# Substitutions in a nanobody against a cytochrome b5 domain protein

The target is a eukaryotic protein containing a cytochrome b5 heme-binding domain. Its site combines an aromatic, largely helical surface, bordered by charged residues, with a loop near the N-terminus.

Target sequence: MSDKFQPKTAVQLDPPRDDPITIEELSKYDGEQSDKMYIAIKGTIFDVSHNIKAYGIGKGYHVLVGRDASRALGKSSLKPEDTDLAVSWDYSVLDERQLKVLDDWFTFFSNRYNIVGKVSNIPSTSSAAKN

Starting nanobody: QVQLVESGGGLVQAGGSLRLSCTASGRTSSINVVAWFRQAPGKERDRVSAIFWLGGDTWYHDSVKGRFTISRDNAKNTVYLQMNSLKPEDTAVYYCAAFLRPMLGRAQEYDYWGQGTQVTVSS

Predicted structure:
Amino acid sequence: MSDKFQPKTAVQLDPPRDDPITIEELSKYDGEQSDKMYIAIKGTIFDVSHNIKAYGIGKGYHVLVGRDASRALGKSSLKPEDTDLAVSWDYSVLDERQLKVLDDWFTFFSNRYNIVGKVSNIPSTSSAAKN
Amino acid sequence: QVQLVESGGGLVQAGGSLRLSCTASGRTSSINVVAWFRQAPGKERDRVSAIFWLGGDTWYHDSVKGRFTISRDNAKNTVYLQMNSLKPEDTAVYYCAAFLRPMLGRAQEYDYWGQGTQVTVSS
Repeated sequence: MSDKFQPKTAVQLDPPRDDPITIEELSKYDGEQSDKMYIAIKGTIFDVSHNIKAYGIGKGYHVLVGRDASRALGKSSLKPEDTDLAVSWDYSVLDERQLKVLDDWFTFFSNRYNIVGKVSNIPSTSSAAKN
Repeated sequence: QVQLVESGGGLVQAGGSLRLSCTASGRTSSINVVAWFRQAPGKERDRVSAIFWLGGDTWYHDSVKGRFTISRDNAKNTVYLQMNSLKPEDTAVYYCAAFLRPMLGRAQEYDYWGQGTQVTVSS
């Protein structure tokens, strides 16, 4: 009946930025090398710094920070094979259902976190063949 | 492939507390939202609370905000609903439901359902 797709309290979001940020630079935004924590999804970079409960050092989802987490989010998986920095950006392994889940997470983040840039040097995109 | 089992319902006096549990088994890695719904006699199923797989993000219906708390123990594949300051209008069958998409959904969109547990709050 009521809208069930939005956060309970409206979040004040900055206008999206599209500053190019390399994978190497992104990895520095991990709450250790920087006070900021960033997660990228499909190359779009979100500032998750305020969600210390989920992403803070020692927390269960910290493994996603400082990288493009598209594979892990589409698979709903925190296994090393899905979160390792070398592979986490590569969501070509996702089937149709998992791609919908990934897009849903993109929408989820877009309603809650500022967009602060885009990943500028994603390796070859042959991995996205299902799209 | 996913089974949900609720427990913790019962009869309680107004002002009392109950904790509901929802334990998931089977292929649980595909679950992105667990929600509690409730259905009072003659009414539709209403979402009471929900918790997202990622980040521990939660949602509460306004009628229970500040009184109910949803939480998750991933090691046990169990979601809890702590219900405090219970009122007679909280009387309902409470259902645990799982959604494979990470969004709040209407009852008809949820993929898996428990059998329900009765909560009765006497005045």

All structures and binding outcomes here are computed predictions, not measurements. Numbering is sequential along each chain and follows no antibody scheme. Every substitution is in the binder, and each trial is compared with the reference, the best design so far.

## Trial 1: D57E

Problem: If you tried D57E, what outcome for binding would you anticipate?

Solution: A predicted decline. In CDR2, Glu57 keeps the aspartate's contact with target Phe108 and adds a salt bridge to Arg112. However, binder Trp53 loses its packing against target Ser76, Leu78 and Trp105, which may outweigh the gain.

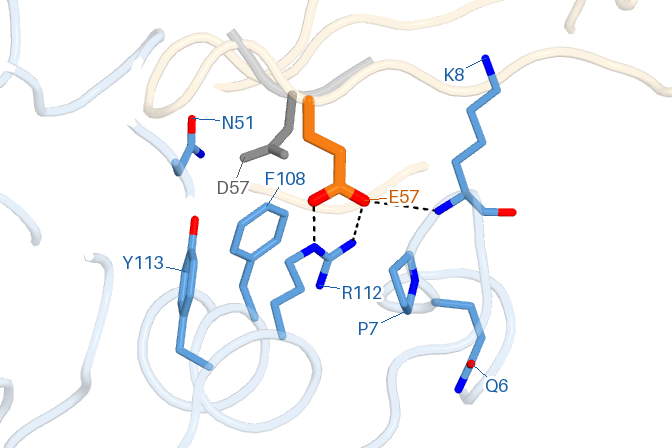
D57E is shown with the old side chain gray, the new one orange, and target residues, including Phe108 and Arg112, blue. Each close-up shows one of several predicted models, with close polar atoms joined by dashes; the text goes by what most predictions agree on, which may be fewer bonds.

## Trial 2: W53Y, G55W, L100D, L104W

Problem: Is this variant a stronger or weaker binder than the reference?

Solution: Much weaker, by prediction. Binder Trp53 had rested against target Tyr61, Leu78 and Trp105, and binder Leu104 against target Lys4, while the other two positions were peripheral. The variant cannot be placed reliably, leaving the cause open.

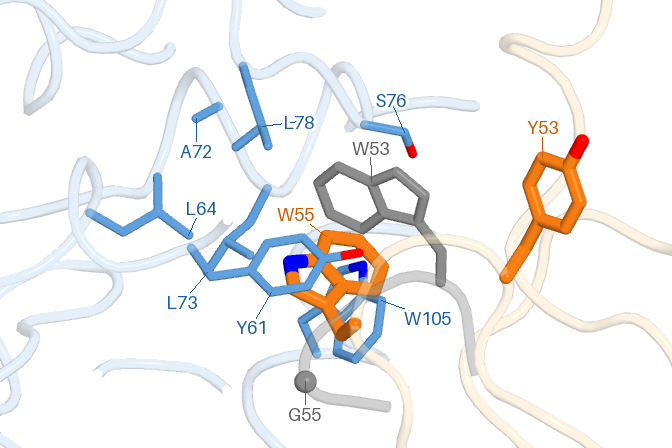
G55W and W53Y are overlaid on the reference pose near target Tyr61 and Trp105.

## Trial 3: S30T, R101H, P102I, L104G

Problem: Explain whether this variant gains or loses affinity.

Solution: It loses much of its predicted affinity, and its pose is uncertain. In CDR3, Arg101 had formed a salt bridge with target Asp104, which a shorter, mostly neutral histidine would struggle to keep. The other substitutions may also contribute.

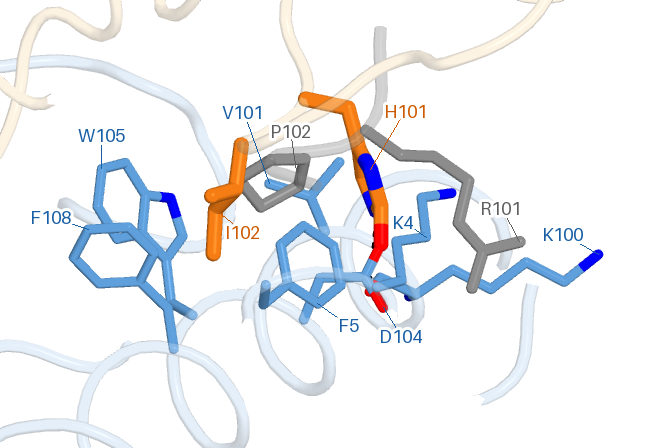
P102I and R101H appear with target Val101, Asp104 and Trp105.

## Trial 4: S30D, P102Y

Problem: Determine whether binding rises after S30D and P102Y.

Solution: No, predicted binding falls sharply, with no dependable pose. Binder Ser30 only grazed target Arg97, whereas binder Pro102 nestled against target Val101, Asp104 and Trp105. A tyrosine ring may fit poorly there.

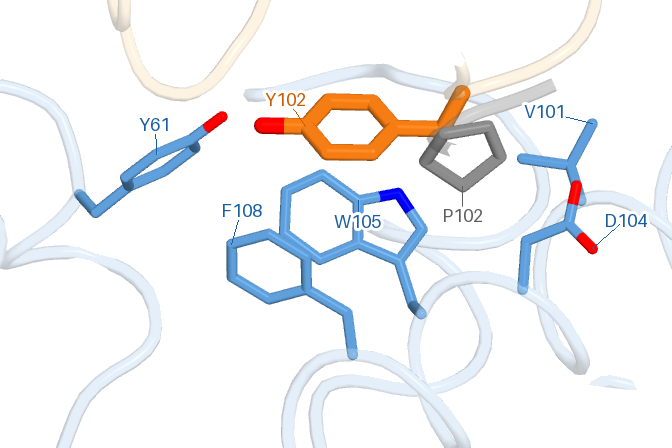
P102Y appears with target Val101, Asp104 and Trp105.

## Trial 5: F52L, R101M

Problem: If F52L and R101M were made, would you call the result stronger or weaker?

Solution: Far weaker in the model, with no trustworthy placement. Binder Phe52 had touched target Trp105 and Phe108. Methionine at binder position 101 cannot form the salt bridge to target Asp104, a plausible cost.

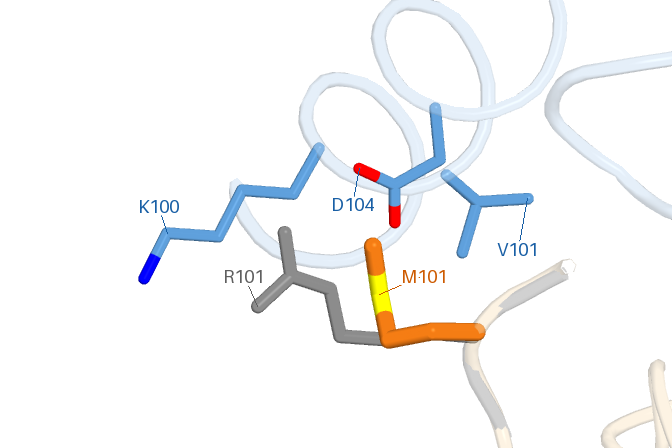
R101M is overlaid on the reference pose near target Lys100 and Asp104.

## Trial 6: F52L, M103I

Problem: What would you anticipate for binding with F52L and M103I?

Solution: A predicted improvement, and this becomes the reference. The pose shifts: binder Leu52 keeps target Trp105 and Phe108 and adds Phe5, while binder residue 103 moves from target Phe5 to Asp104. Binder Val33, Ala50 and Trp59 also close around Phe5, and burying that ring may offset the packing that binder Trp53 loses. Neither substitution is tested alone.

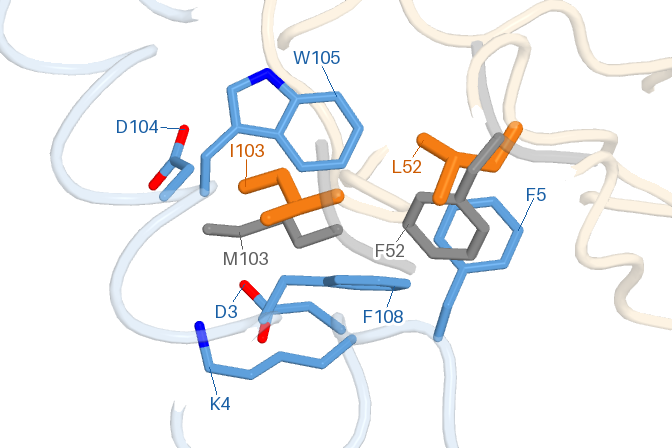
F52L and M103I appear with target Phe5, Asp104 and Phe108.

## Trial 7: L54F, D57E, T58A, P102M

Problem: Is this variant stronger or weaker than the reference?

Solution: Stronger, by prediction, and all four substitutions carry forward. In CDR2, Phe54 keeps leucine's contacts with target Tyr61 and Trp105 and adds Ala54, Tyr55 and Phe108, a patch that plausibly suits a ring. Binder Glu57 reaches target Gln6 and Pro7, retaining the Arg112 salt bridge that the aspartate makes in the shifted pose. Binder Ala58 stays peripheral.

Binder Met102 trades target Val101 for Phe108 and forms a backbone hydrogen bond to Asp104, perhaps using the amide hydrogen that proline lacks. Binder Asn32 loses its hydrogen bond to target Ser76. No single substitution can take the credit.

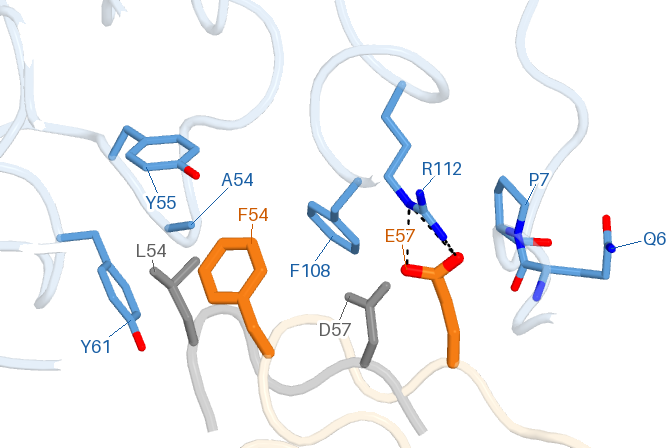
L54F and D57E appear with target Tyr55, Tyr61, Phe108 and Arg112.

## Trial 8: G56E, E57K

Problem: Explain whether G56E with E57K gains or loses affinity.

Solution: Predicted affinity drops steeply, and the pose is unresolved. Lysine replaces the binder's acidic partner for target Arg112, probably turning attraction into repulsion. Losing the flexible binder Gly56, near target Lys8, may also matter.

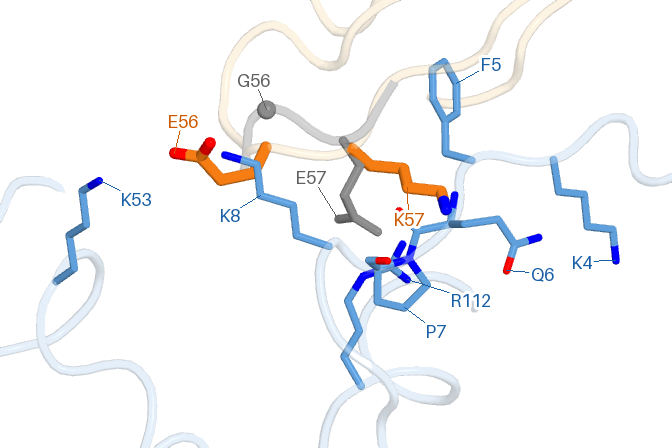
E57K and G56E are overlaid on the reference pose near target Lys8 and Arg112.

## Trial 9: L104I

Problem: Determine whether binding rises after L104I.

Solution: Yes, predicted binding rises, and Ile104 joins the reference. This CDR3 residue keeps leucine's contacts with target Asp3 and Phe5 but gives up Lys4. The contacts alone do not explain the gain.

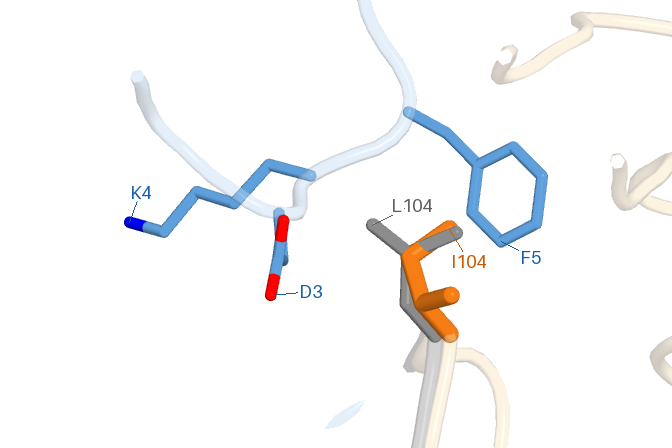
L104I appears with target Asp3, Lys4 and Phe5.

## Trial 10: S29N, A58G, M102F, I104W

Problem: Would you call this variant a stronger or weaker binder?

Solution: Much weaker, as modelled, with no reliable pose. Binder Met102 had lain against target Trp105 and Phe108, and binder Ile104 against target Asp3 and Phe5. Bulky rings may crowd these spots, though neither substitution is isolated.

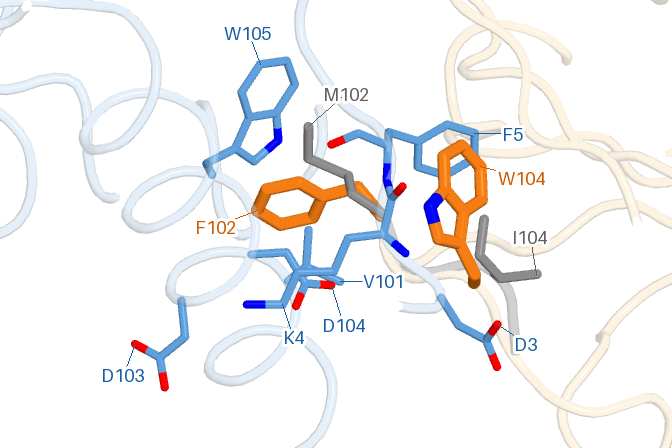
M102F and I104W are overlaid on the reference pose near target Phe5 and Trp105.

## Trial 11: L52M, E109Y

Problem: If you tried L52M and E109Y, what would you anticipate?

Solution: A large predicted decline. Binder residue 52 still touches target Phe5 and Phe108, and binder residue 109 still only brushes target Arg97. Binder Trp59 loses contact with target Asp3, but that hardly explains so large a drop.

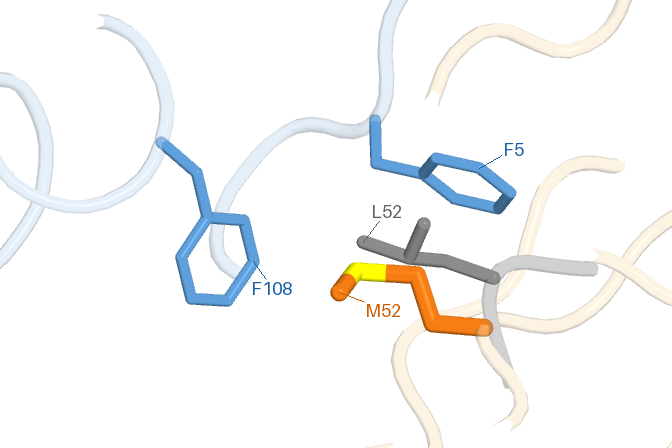
L52M appears with target Phe5 and Phe108.

## Trial 12: V33F

Problem: Is the V33F variant stronger or weaker than the reference?

Solution: Far weaker, by prediction, and it cannot be placed with confidence. In CDR1, Val33 is among the side chains surrounding target Phe5. A phenylalanine probably takes up space that the target's ring needs.

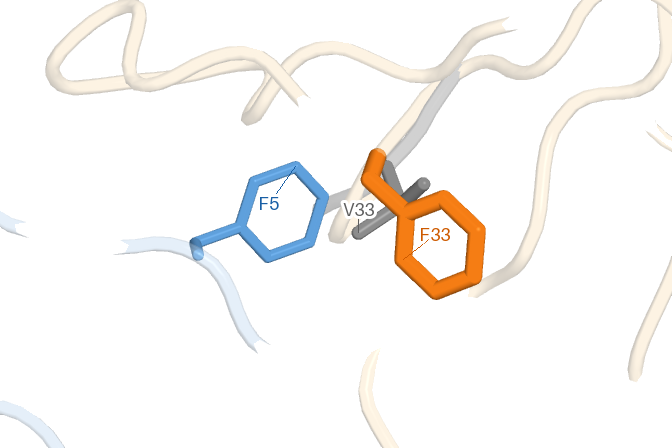
V33F is overlaid on the reference pose beside target Phe5.

## Trial 13: R101Y

Problem: Explain whether R101Y gains or loses affinity.

Solution: It loses predicted affinity heavily, leaving no credible pose. Binder Arg101 had touched target Lys100 and paired with Asp104. Tyrosine removes the like charge beside Lys100, but the lone substitution suggests that the salt bridge and arginine's fit matter more.

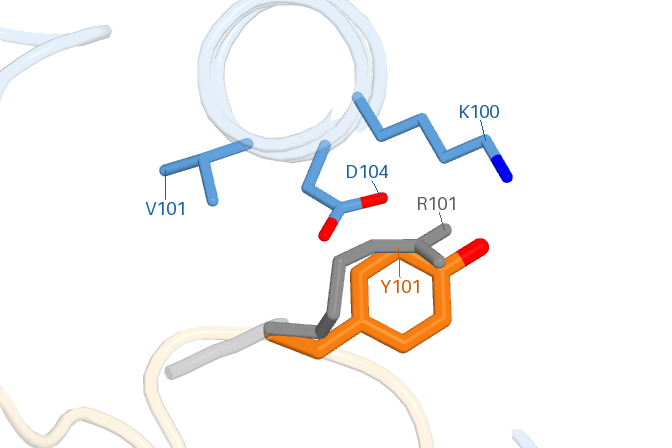
R101Y is overlaid on the reference pose near target Lys100 and Asp104.

## Trial 14: E57D, M102P

Problem: Determine whether binding rises after E57D and M102P.

Solution: No, computed binding falls sharply. Binder Asp57 keeps the salt bridge to target Arg112 but exchanges Gln6 and Pro7 for Phe108. Binder Pro102 loses target Phe108 and the backbone hydrogen bond to Asp104, and binder Phe54 loses target Ala54 and Phe108. Restored hydrogen bonds to target Ser76 and Tyr61 apparently cannot compensate.

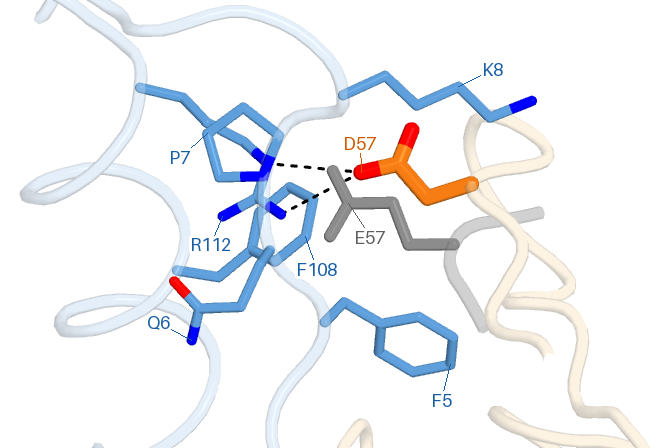
E57D appears with target Gln6, Pro7 and Arg112.

## Trial 15: N32W, F54K, R101K, E109V

Problem: Would these substitutions make a stronger or weaker binder?

Solution: A much weaker one is predicted, with an uncertain pose. Binder Lys54 would bring a charge among target Tyr55, Tyr61, Trp105 and Phe108, a likely penalty. Binder Lys101 stays positive, but its effect cannot be separated from the rest.

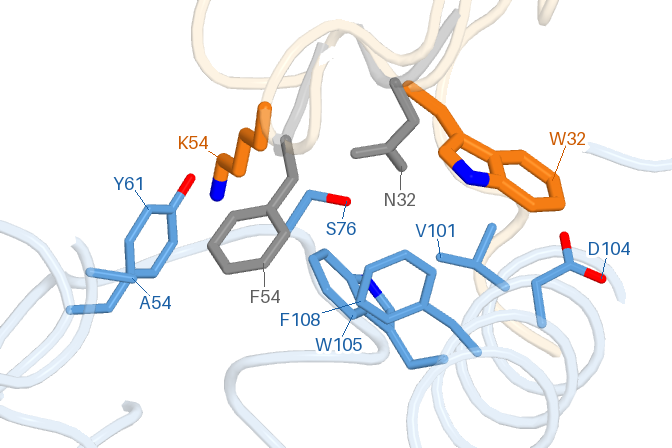
F54K and N32W are overlaid on the reference pose near target Tyr61 and Trp105.

## Trial 16: E57I, R101I

Problem: What outcome would you anticipate from E57I and R101I?

Solution: A steep predicted decline, without a dependable pose. Isoleucines cannot replace the binder's salt bridges to target Arg112 and Asp104, which probably leaves both charges without a partner.

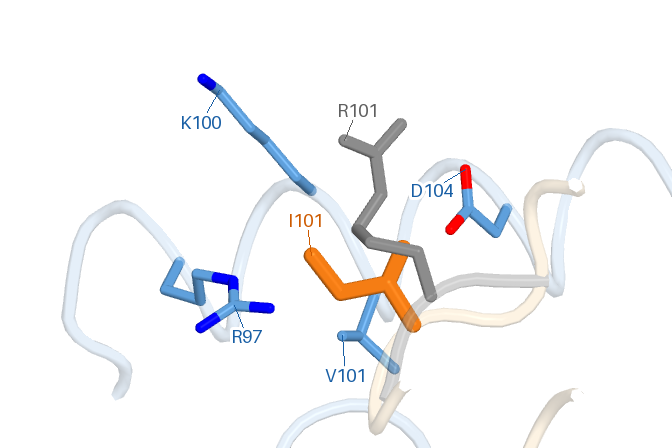
R101I is overlaid on the reference pose near target Lys100 and Asp104.

## Trial 17: L52I, E57D

Problem: Is this variant stronger or weaker than the reference?

Solution: Far weaker, by prediction. Binder Ile52 keeps target Phe5 and Phe108. Binder Asp57 still pairs with target Arg112 but leaves Phe5, Gln6 and Pro7 for Phe108. As in trial 14, glutamate's reach may matter in this pose, although the altered branching at binder position 52 could also contribute.

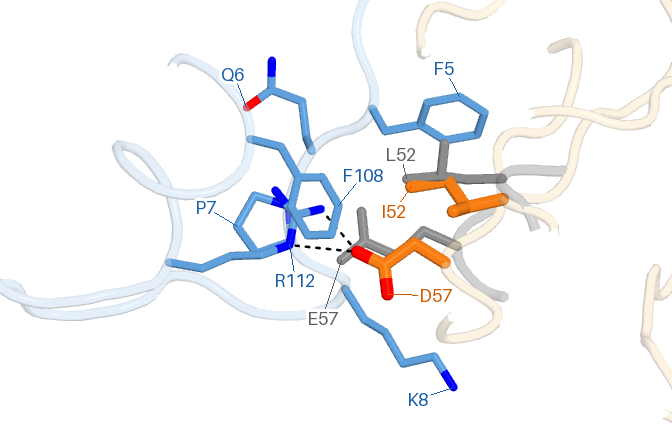
E57D and L52I appear with target Phe5, Phe108 and Arg112.

## The final design

The best design comes from trial 9 and carries F52L, L54F, D57E, T58A, P102M, M103I and L104I. It is predicted to bind far better than the starting nanobody, with a confidently modelled interface.

Final sequence: QVQLVESGGGLVQAGGSLRLSCTASGRTSSINVVAWFRQAPGKERDRVSAILWFGGEAWYHDSVKGRFTISRDNAKNTVYLQMNSLKPEDTAVYYCAAFLRMIIGRAQEYDYWGQGTQVTVSS

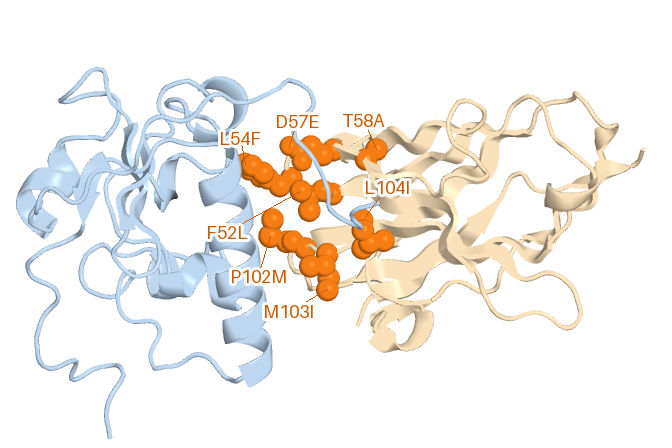
The final complex shows the target pale blue, the binder pale orange, and side chains that differ from the start as orange spheres.

## What this target wants

The predictions favor surrounding target Phe5 with binder Val33, Ala50, Leu52, Trp59 and Ile104. Shape matters here: isoleucine outperforms leucine at 104, and phenylalanine at 33 is strongly disfavored. Against target Trp105 and Phe108, the favored combination has an aromatic ring at binder position 54 and a flexible methionine at 102.

Around these nonpolar contacts, binder Arg101 pairs with target Asp104 and binder Glu57 with target Arg112, while binder Arg47 and Asp111 pair with target Asp3 and Arg97, respectively. Glutamate at 57 appears to depend on context, since alone it lowers the starting design's predicted binding.

The predictions argue against removing the charges at binder positions 57 and 101, placing a charge at 54, or putting rings at 102 and 104, though most of that evidence comes from combined substitutions.